Scientist: How does a binder hold on to a helical surface crowded with arginines? Their charged tips can pair with acids and their long stems can take packing, but between them lie small and nonpolar residues with different needs. The target is small ribosomal subunit protein bS20 from Chloroflexota, and the binder is a 65-residue minibinder.

Target sequence: MPNTKKNPSALKVERRDARKAIYRGIVRSSTRTEIKKVRSLIAAGKLTEAEEALRPALSALDKAAEKGVIHKNNAARRKSRLVAALSKAKELS

Starting binder: PPFDIDDKDPAQLERALRKLRKAIADLRSAKDLDEDDRDDLKMLERNYAAVKRRYRILIRERRAQ

Folding the sequences together gives this model.
Amino acid sequence: MPNTKKNPSALKVERRDARKAIYRGIVRSSTRTEIKKVRSLIAAGKLTEAEEALRPALSALDKAAEKGVIHKNNAARRKSRLVAALSKAKELS
Amino acid sequence: PPFDIDDKDPAQLERALRKLRKAIADLRSAKDLDEDDRDDLKMLERNYAAVKRRYRILIRERRAQ
Repeated sequence: MPNTKKNPSALKVERRDARKAIYRGIVRSSTRTEIKKVRSLIAAGKLTEAEEALRPALSALDKAAEKGVIHKNNAARRKSRLVAALSKAKELS
Repeated sequence: PPFDIDDKDPAQLERALRKLRKAIADLRSAKDLDEDDRDDLKMLERNYAAVKRRYRILIRERRAQ
């Protein structure tokens, strides 16, 4: 007898999916916070502080990609943009 | 660990929903969203919907008991 409306496996999958959604959301939000910190420091002309903040931001992007929260191509693109933004700011200063 | 959440506890799901809603609101209020920001918003909205669906199921199950 099929048990489609009370399938224990389907309920287990839904609970796992919910926990995964919470995890992925928190990782995305914290990664964005690290990126914004670097960009805000660049915009304020605080280039030494921006350089110090760069390492944690790059690490957050790498970790998000390793955890499958963002695609590795997305992480690489954001890392490249962030490094380029700091390099450009240092050149113009 | 960043999320030790008991998905059978409505209070923890409510807290998670509030955190996700705040992250979504912050992105929606931003004036200059690039494509990466728009991808973040889209995925956060999907995550929120999934957690909300689980929350509704949990509440319904508790009412039936």

Colleague: The structures and binding effects here are all computed estimates, which only experiments could confirm. Each round is compared with the parent, meaning the best design so far.

Scientist: Is binding better after R54A, or not?

Colleague: Far better, the prediction says. R54, on the binder's second helix, packs against target A18 but sits near the like charge of target R15. Alanine only grazes target E14 and A18, so the gain probably comes from relieving repulsion and crowding. Binder R53 now pairs with target E14, while binder I57 and D40 settle against target L11 and R32, respectively. R54A enters the parent.

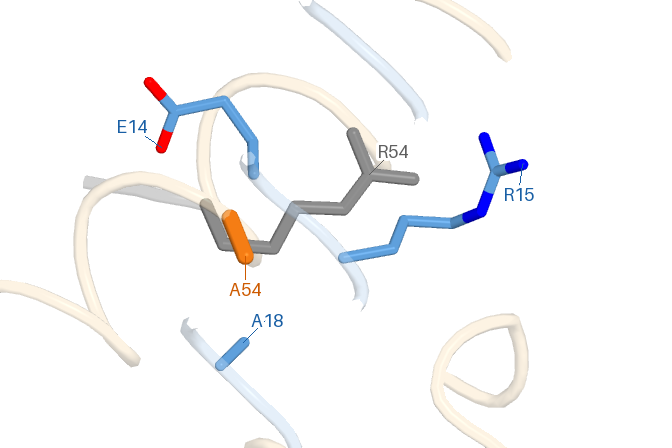
R54A beside target E14, R15 and A18, with the old side chain gray, the new one orange and target residues blue. The close-ups each come from a single predicted structure, whose polar contacts are dashed; the description keeps to bonds found in a majority of the models.

Scientist: Does D36N weaken or strengthen the grip?

Colleague: It is predicted to weaken it greatly, leaving no reliable bound arrangement. Binder D36, in the second helix, forms salt bridges with target R77 and R81, a hydrogen bond to N74 and a backbone hydrogen bond with R78. Asparagine has nearly the same shape but is neutral, which suggests the charge itself matters. The parent stays.

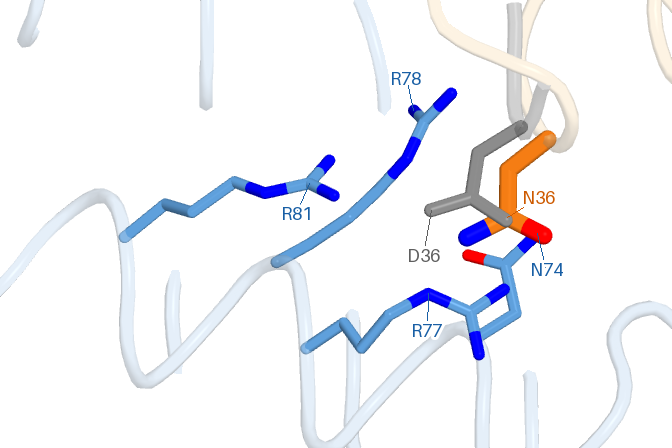
D36N laid onto the parent's pose, near target N74, R77, R78 and R81.

Scientist: Were the binder to carry F3V+D40W, how would it fare?

Colleague: Likely far worse than the parent, with no dependable placement on the target. Binder F3, in the opening loop, rests on target Y23, and D40 pairs with target R28, R32 and R78. Valine shortens the reach, while tryptophan puts neutral bulk among arginines. Either could be responsible, and neither is kept.

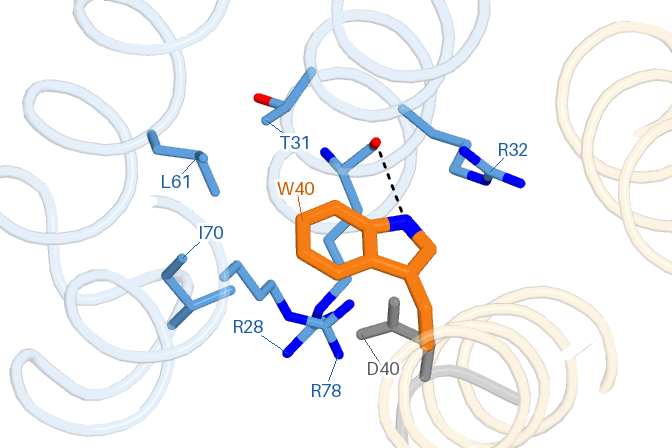
D40W among target R28, R32 and R78.

Scientist: Does I57P improve recognition of the target?

Colleague: No, predicted recognition worsens sharply. Binder I57 lies against target L11 and E14, whereas proline only brushes L11. Farther away, binder D40 loses target R32, and binder L44 loses target R28. Proline lacks the backbone hydrogen a helix needs, so it may distort the second helix and shift those distant contacts. I57 stays.

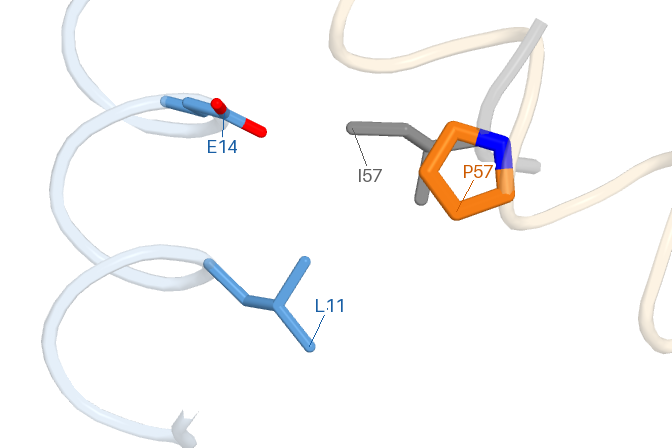
I57P beside target L11 and E14.

Scientist: Does L20A undermine what the parent does well?

Colleague: Yes, severely in the prediction, which finds no convincing complex. L20 reaches from the binder's first helix to target G25. Glycine has no side chain, so leucine can cover a space there that alanine would leave open. It may also support the binder's own fold, and this round cannot separate those roles. L20 stays.

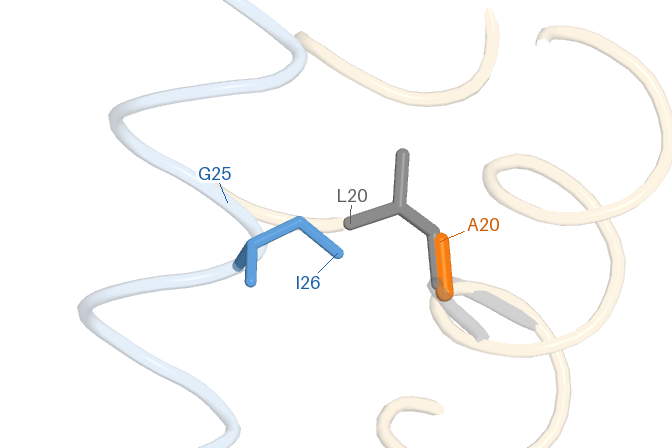
L20A laid onto the parent's pose, near target G25 and I26.

Scientist: Is binding better after A50I+V51M?

Colleague: It's predicted to be much worse, and the binder's position becomes uncertain. In the second helix, A50 skims target A18 and A21, and V51 fits against target A21 and I22. Both replacements are larger and may prop the helices apart, though I can't blame either alone. Both are dropped.

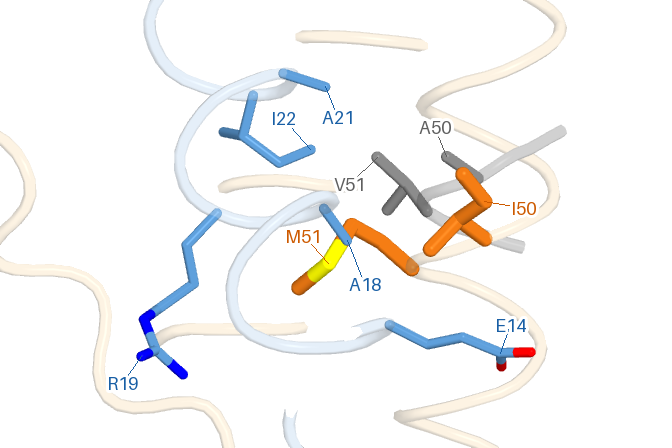
A50I+V51M facing target A18, A21 and I22.

Scientist: Would A16S+L27F loosen or tighten the hold?

Colleague: Loosen it, by the computed result. Both first-helix positions keep their partners, target I22 for position 16 and target R32 for position 27. Binder D34 gains a salt bridge to target R39, but binder D40 loses its packing on target R28 and all contact with R32. Serine may suit nonpolar I22 poorly, or the ring may displace R32. The parent stands.

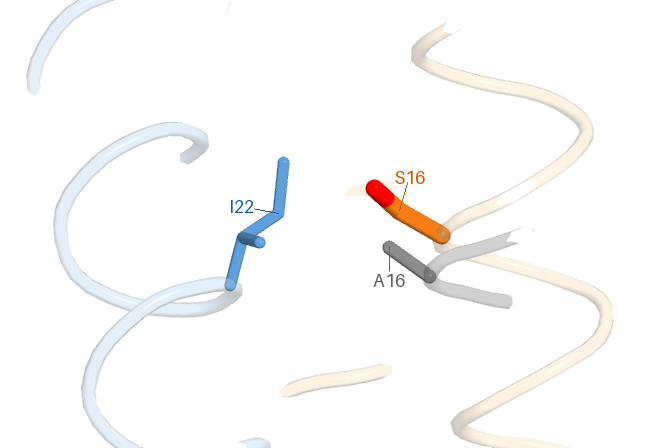
A16S beside target I22.

Scientist: How would the binder fare with L27Y alone?

Colleague: Likely on par with the parent. Tyrosine lies against target R32 as leucine does. Binder D26 gains a salt bridge to target K36, while binder D37 and D39 lose theirs to target R32 and R28, and D40 stops packing on R32. A ring seems tolerable here, but L27 stays.

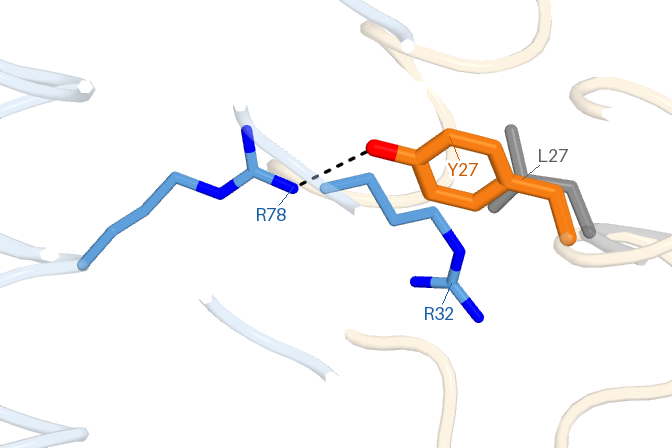
L27Y near target R32 and R78.

Scientist: Does P1S+N47E improve recognition?

Colleague: Yes, predicted recognition improves greatly. Binder N47, midway along the second helix, only rests on target A21. Glutamate keeps that contact, lies along target R24 and forms salt bridges with R24 and R28. That apparently outweighs binder D39 losing target R28 and D40 losing R32. Position 1 makes no lasting contact either way, so N47E is the likelier cause, though it isn't tested alone. Both join the parent.

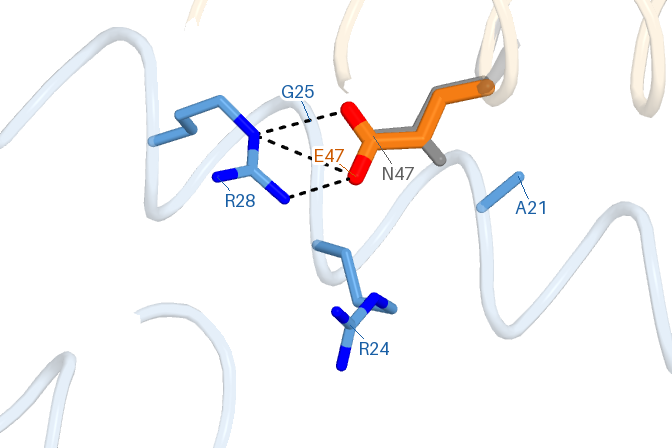
N47E near target A21, R24, G25 and R28.

Scientist: Does L44A undermine this new parent?

Colleague: No, it keeps pace in the prediction. Binder L44, in the second helix, leans on target R28, which alanine hardly reaches, and binder L20 slips off target G25. Leucine's contact seems to contribute little. With nothing gained, L44 remains.

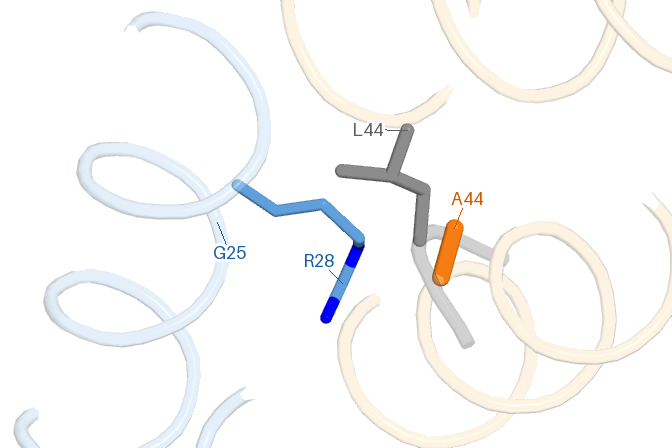
L44A near target G25 and R28.

Scientist: Is binding better after L27Y on this parent, or not?

Colleague: Not better; predicted binding is about unchanged. Tyrosine again takes over leucine's contact with target R32. Binder D37 loses its salt bridge to that arginine, and binder D36 its hydrogen bond to target N74. Those particular contacts appear dispensable here, but the ring brings no advantage and isn't kept.

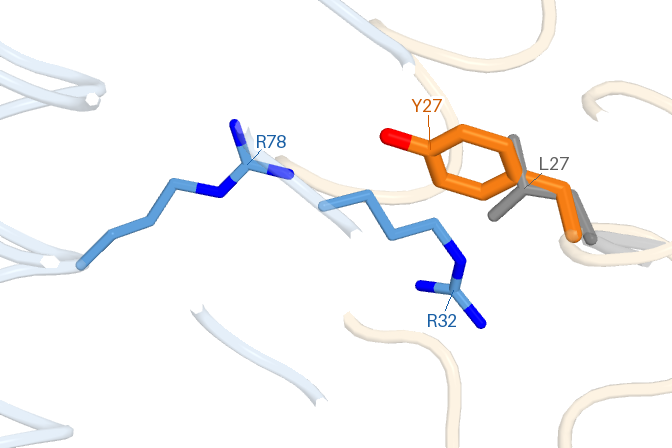
L27Y in the updated parent, near target R32 and R78.

Scientist: Does E47L+R53Y weaken or strengthen the grip?

Colleague: It weakens the predicted grip drastically, and no trustworthy complex emerges. Leucine cannot replace binder E47's salt bridges to target R24 and R28, nor can tyrosine replace binder R53's bridge to target E14. Losing charge pairing along the second helix is a plausible cause, with each change's share unknown. The parent keeps both charges.

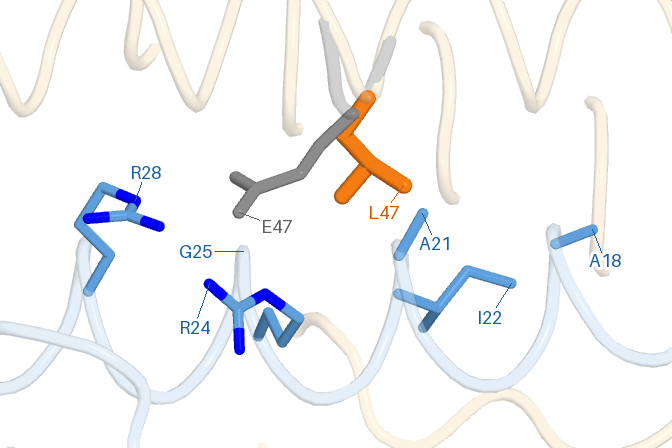
E47L laid onto the parent's pose, near target A21, R24 and R28.

Scientist: Were the binder to carry M43Y, how would it compare?

Colleague: Likely worse than the parent. Binder M43, in the second helix, packs against target R28, and tyrosine extends to target R24 and V69 as well. Binder D36 and D39 gain salt bridges, to target R78 and R28, but D36 loses target N74, D40 stops packing on R28, and E47 loses its bridge to R28. The ring may disturb how that arginine sits among the acids, despite touching more surface. M43 stays.

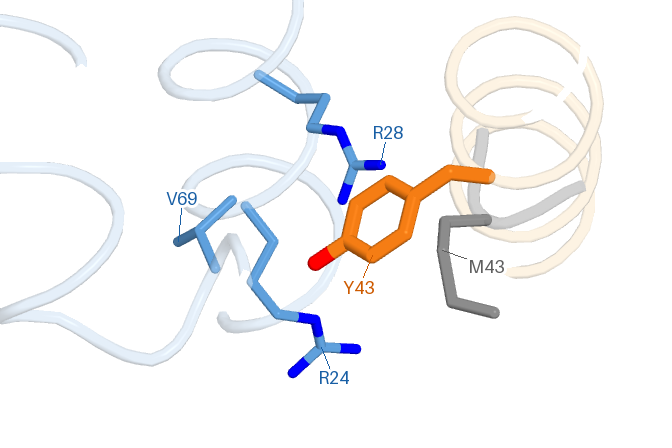
M43Y against target R24, R28 and V69.

Scientist: Does L44F improve recognition?

Colleague: Yes, modelled recognition improves. Where leucine reaches only target R28, phenylalanine spans R28, S29 and R32. Binder D40 regains its packing and salt bridge with R32, although L20 loses target G25. A flat ring suits arginine stems, and this broader contact may explain why enlarging position 44 helps when shrinking it matters little. L44F goes into the parent.

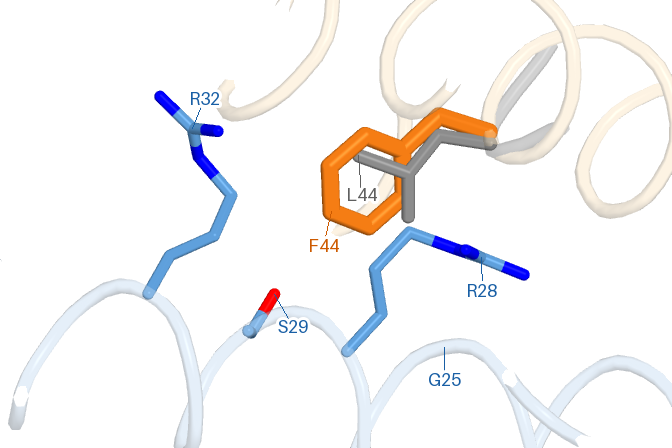
L44F near target G25, R28, S29 and R32.

Scientist: Does F3Y+F44L undermine what the parent does well?

Colleague: Yes, it lowers predicted binding. Binder F3 rests on target I26 in this parent, while tyrosine contacts target Y23 instead. Leucine at 44 gives up target S29 and R32, and binder D40 loses R32 again. Reversing the previous gain could account for the result, leaving F3Y's own effect unclear. Both phenylalanines stay.

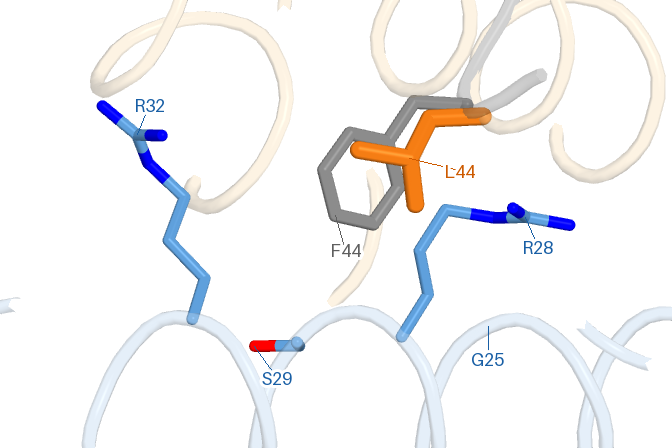
F44L near target G25, R28, S29 and R32.

Scientist: Is binding better after K19M?

Colleague: No, it is expected to be about the same. Binder K19, in the first helix, has no persistent target contact, whereas methionine reaches target G25 and I26. That looks chemically suitable, and the contacts don't explain why it brings no benefit. K19 is retained.

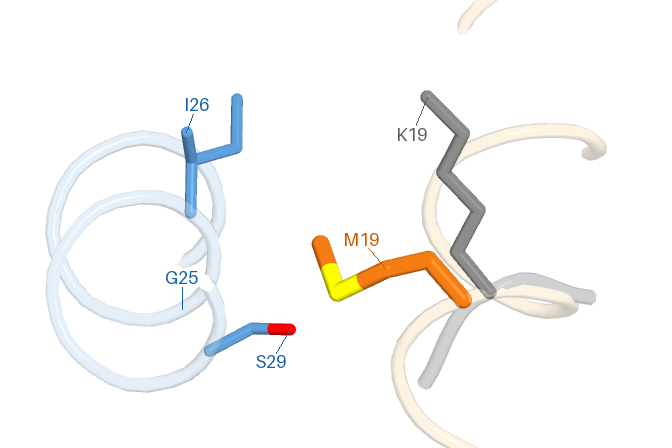
K19M near target G25, I26 and S29.

Scientist: Would E47L+R53H loosen or tighten the hold?

Colleague: Loosen it greatly, according to the prediction, with no credible docking. Binder E47 again gives up the charge that pairs with target R24 and R28. Histidine, short and mostly neutral, is a poor substitute for binder R53 opposite target E14. Both rounds with E47L also alter R53, so the two effects remain entangled. Neither change is kept.

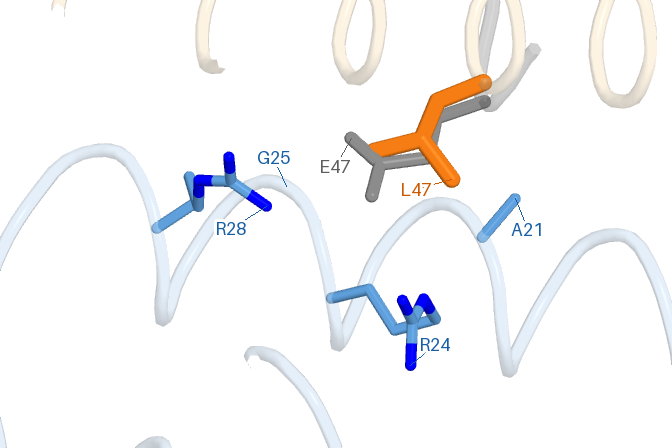
E47L near target A21, R24, G25 and R28.

Scientist: How would the binder fare with R21Q?

Colleague: Likely level with the parent. Neither arginine nor glutamine at this first-helix position keeps contact with the target. Removing a positive charge seems to matter little away from the interface, and the parent is unchanged.

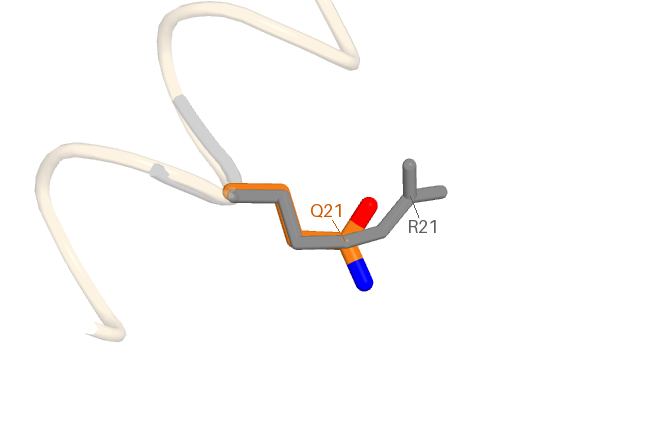
R21Q, with no target residue close enough to be drawn.

Scientist: Which design comes out best overall?

Colleague: The one carrying P1S+L44F+N47E+R54A. It is predicted to bind far better than the start, with a confidently modelled interface.

Final binder: SPFDIDDKDPAQLERALRKLRKAIADLRSAKDLDEDDRDDLKMFEREYAAVKRAYRILIRERRAQ

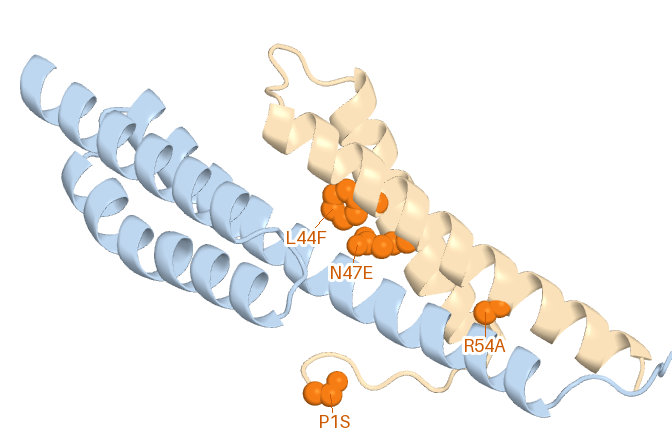
The final complex, with the target pale blue, the binder pale orange and side chains that differ from the start as orange spheres.

Scientist: So what does this target want from a binder?

Colleague: The predictions favor a second helix that presents acids to the target's arginines: D36 to R77 and R81, D40 to R28, R32 and R78, and E47 to R24 and R28. The evidence is cleanest for D36, since the others change only in combination. Among those acids, they favor a phenylalanine ring at 44 and flexible methionine over tyrosine at 43. Farther along, the preferred binder has compact A50 and V51, alanine at 54, R53 paired with target E14, and I57 in an unbroken helix. F3 and I5 cover target I26 and I22. Binder L20 is worth keeping, perhaps for the fold, since its contact with target G25 can lapse without predicted harm.

The predictions argue against neutralizing the paired acids, putting arginine at 54 beside target R15, enlarging 50 and 51 together, and placing proline at 57. Extra contact alone, as at binder positions 19 and 43, brings no computed gain; added bulk fares best where the surrounding salt bridges stay intact.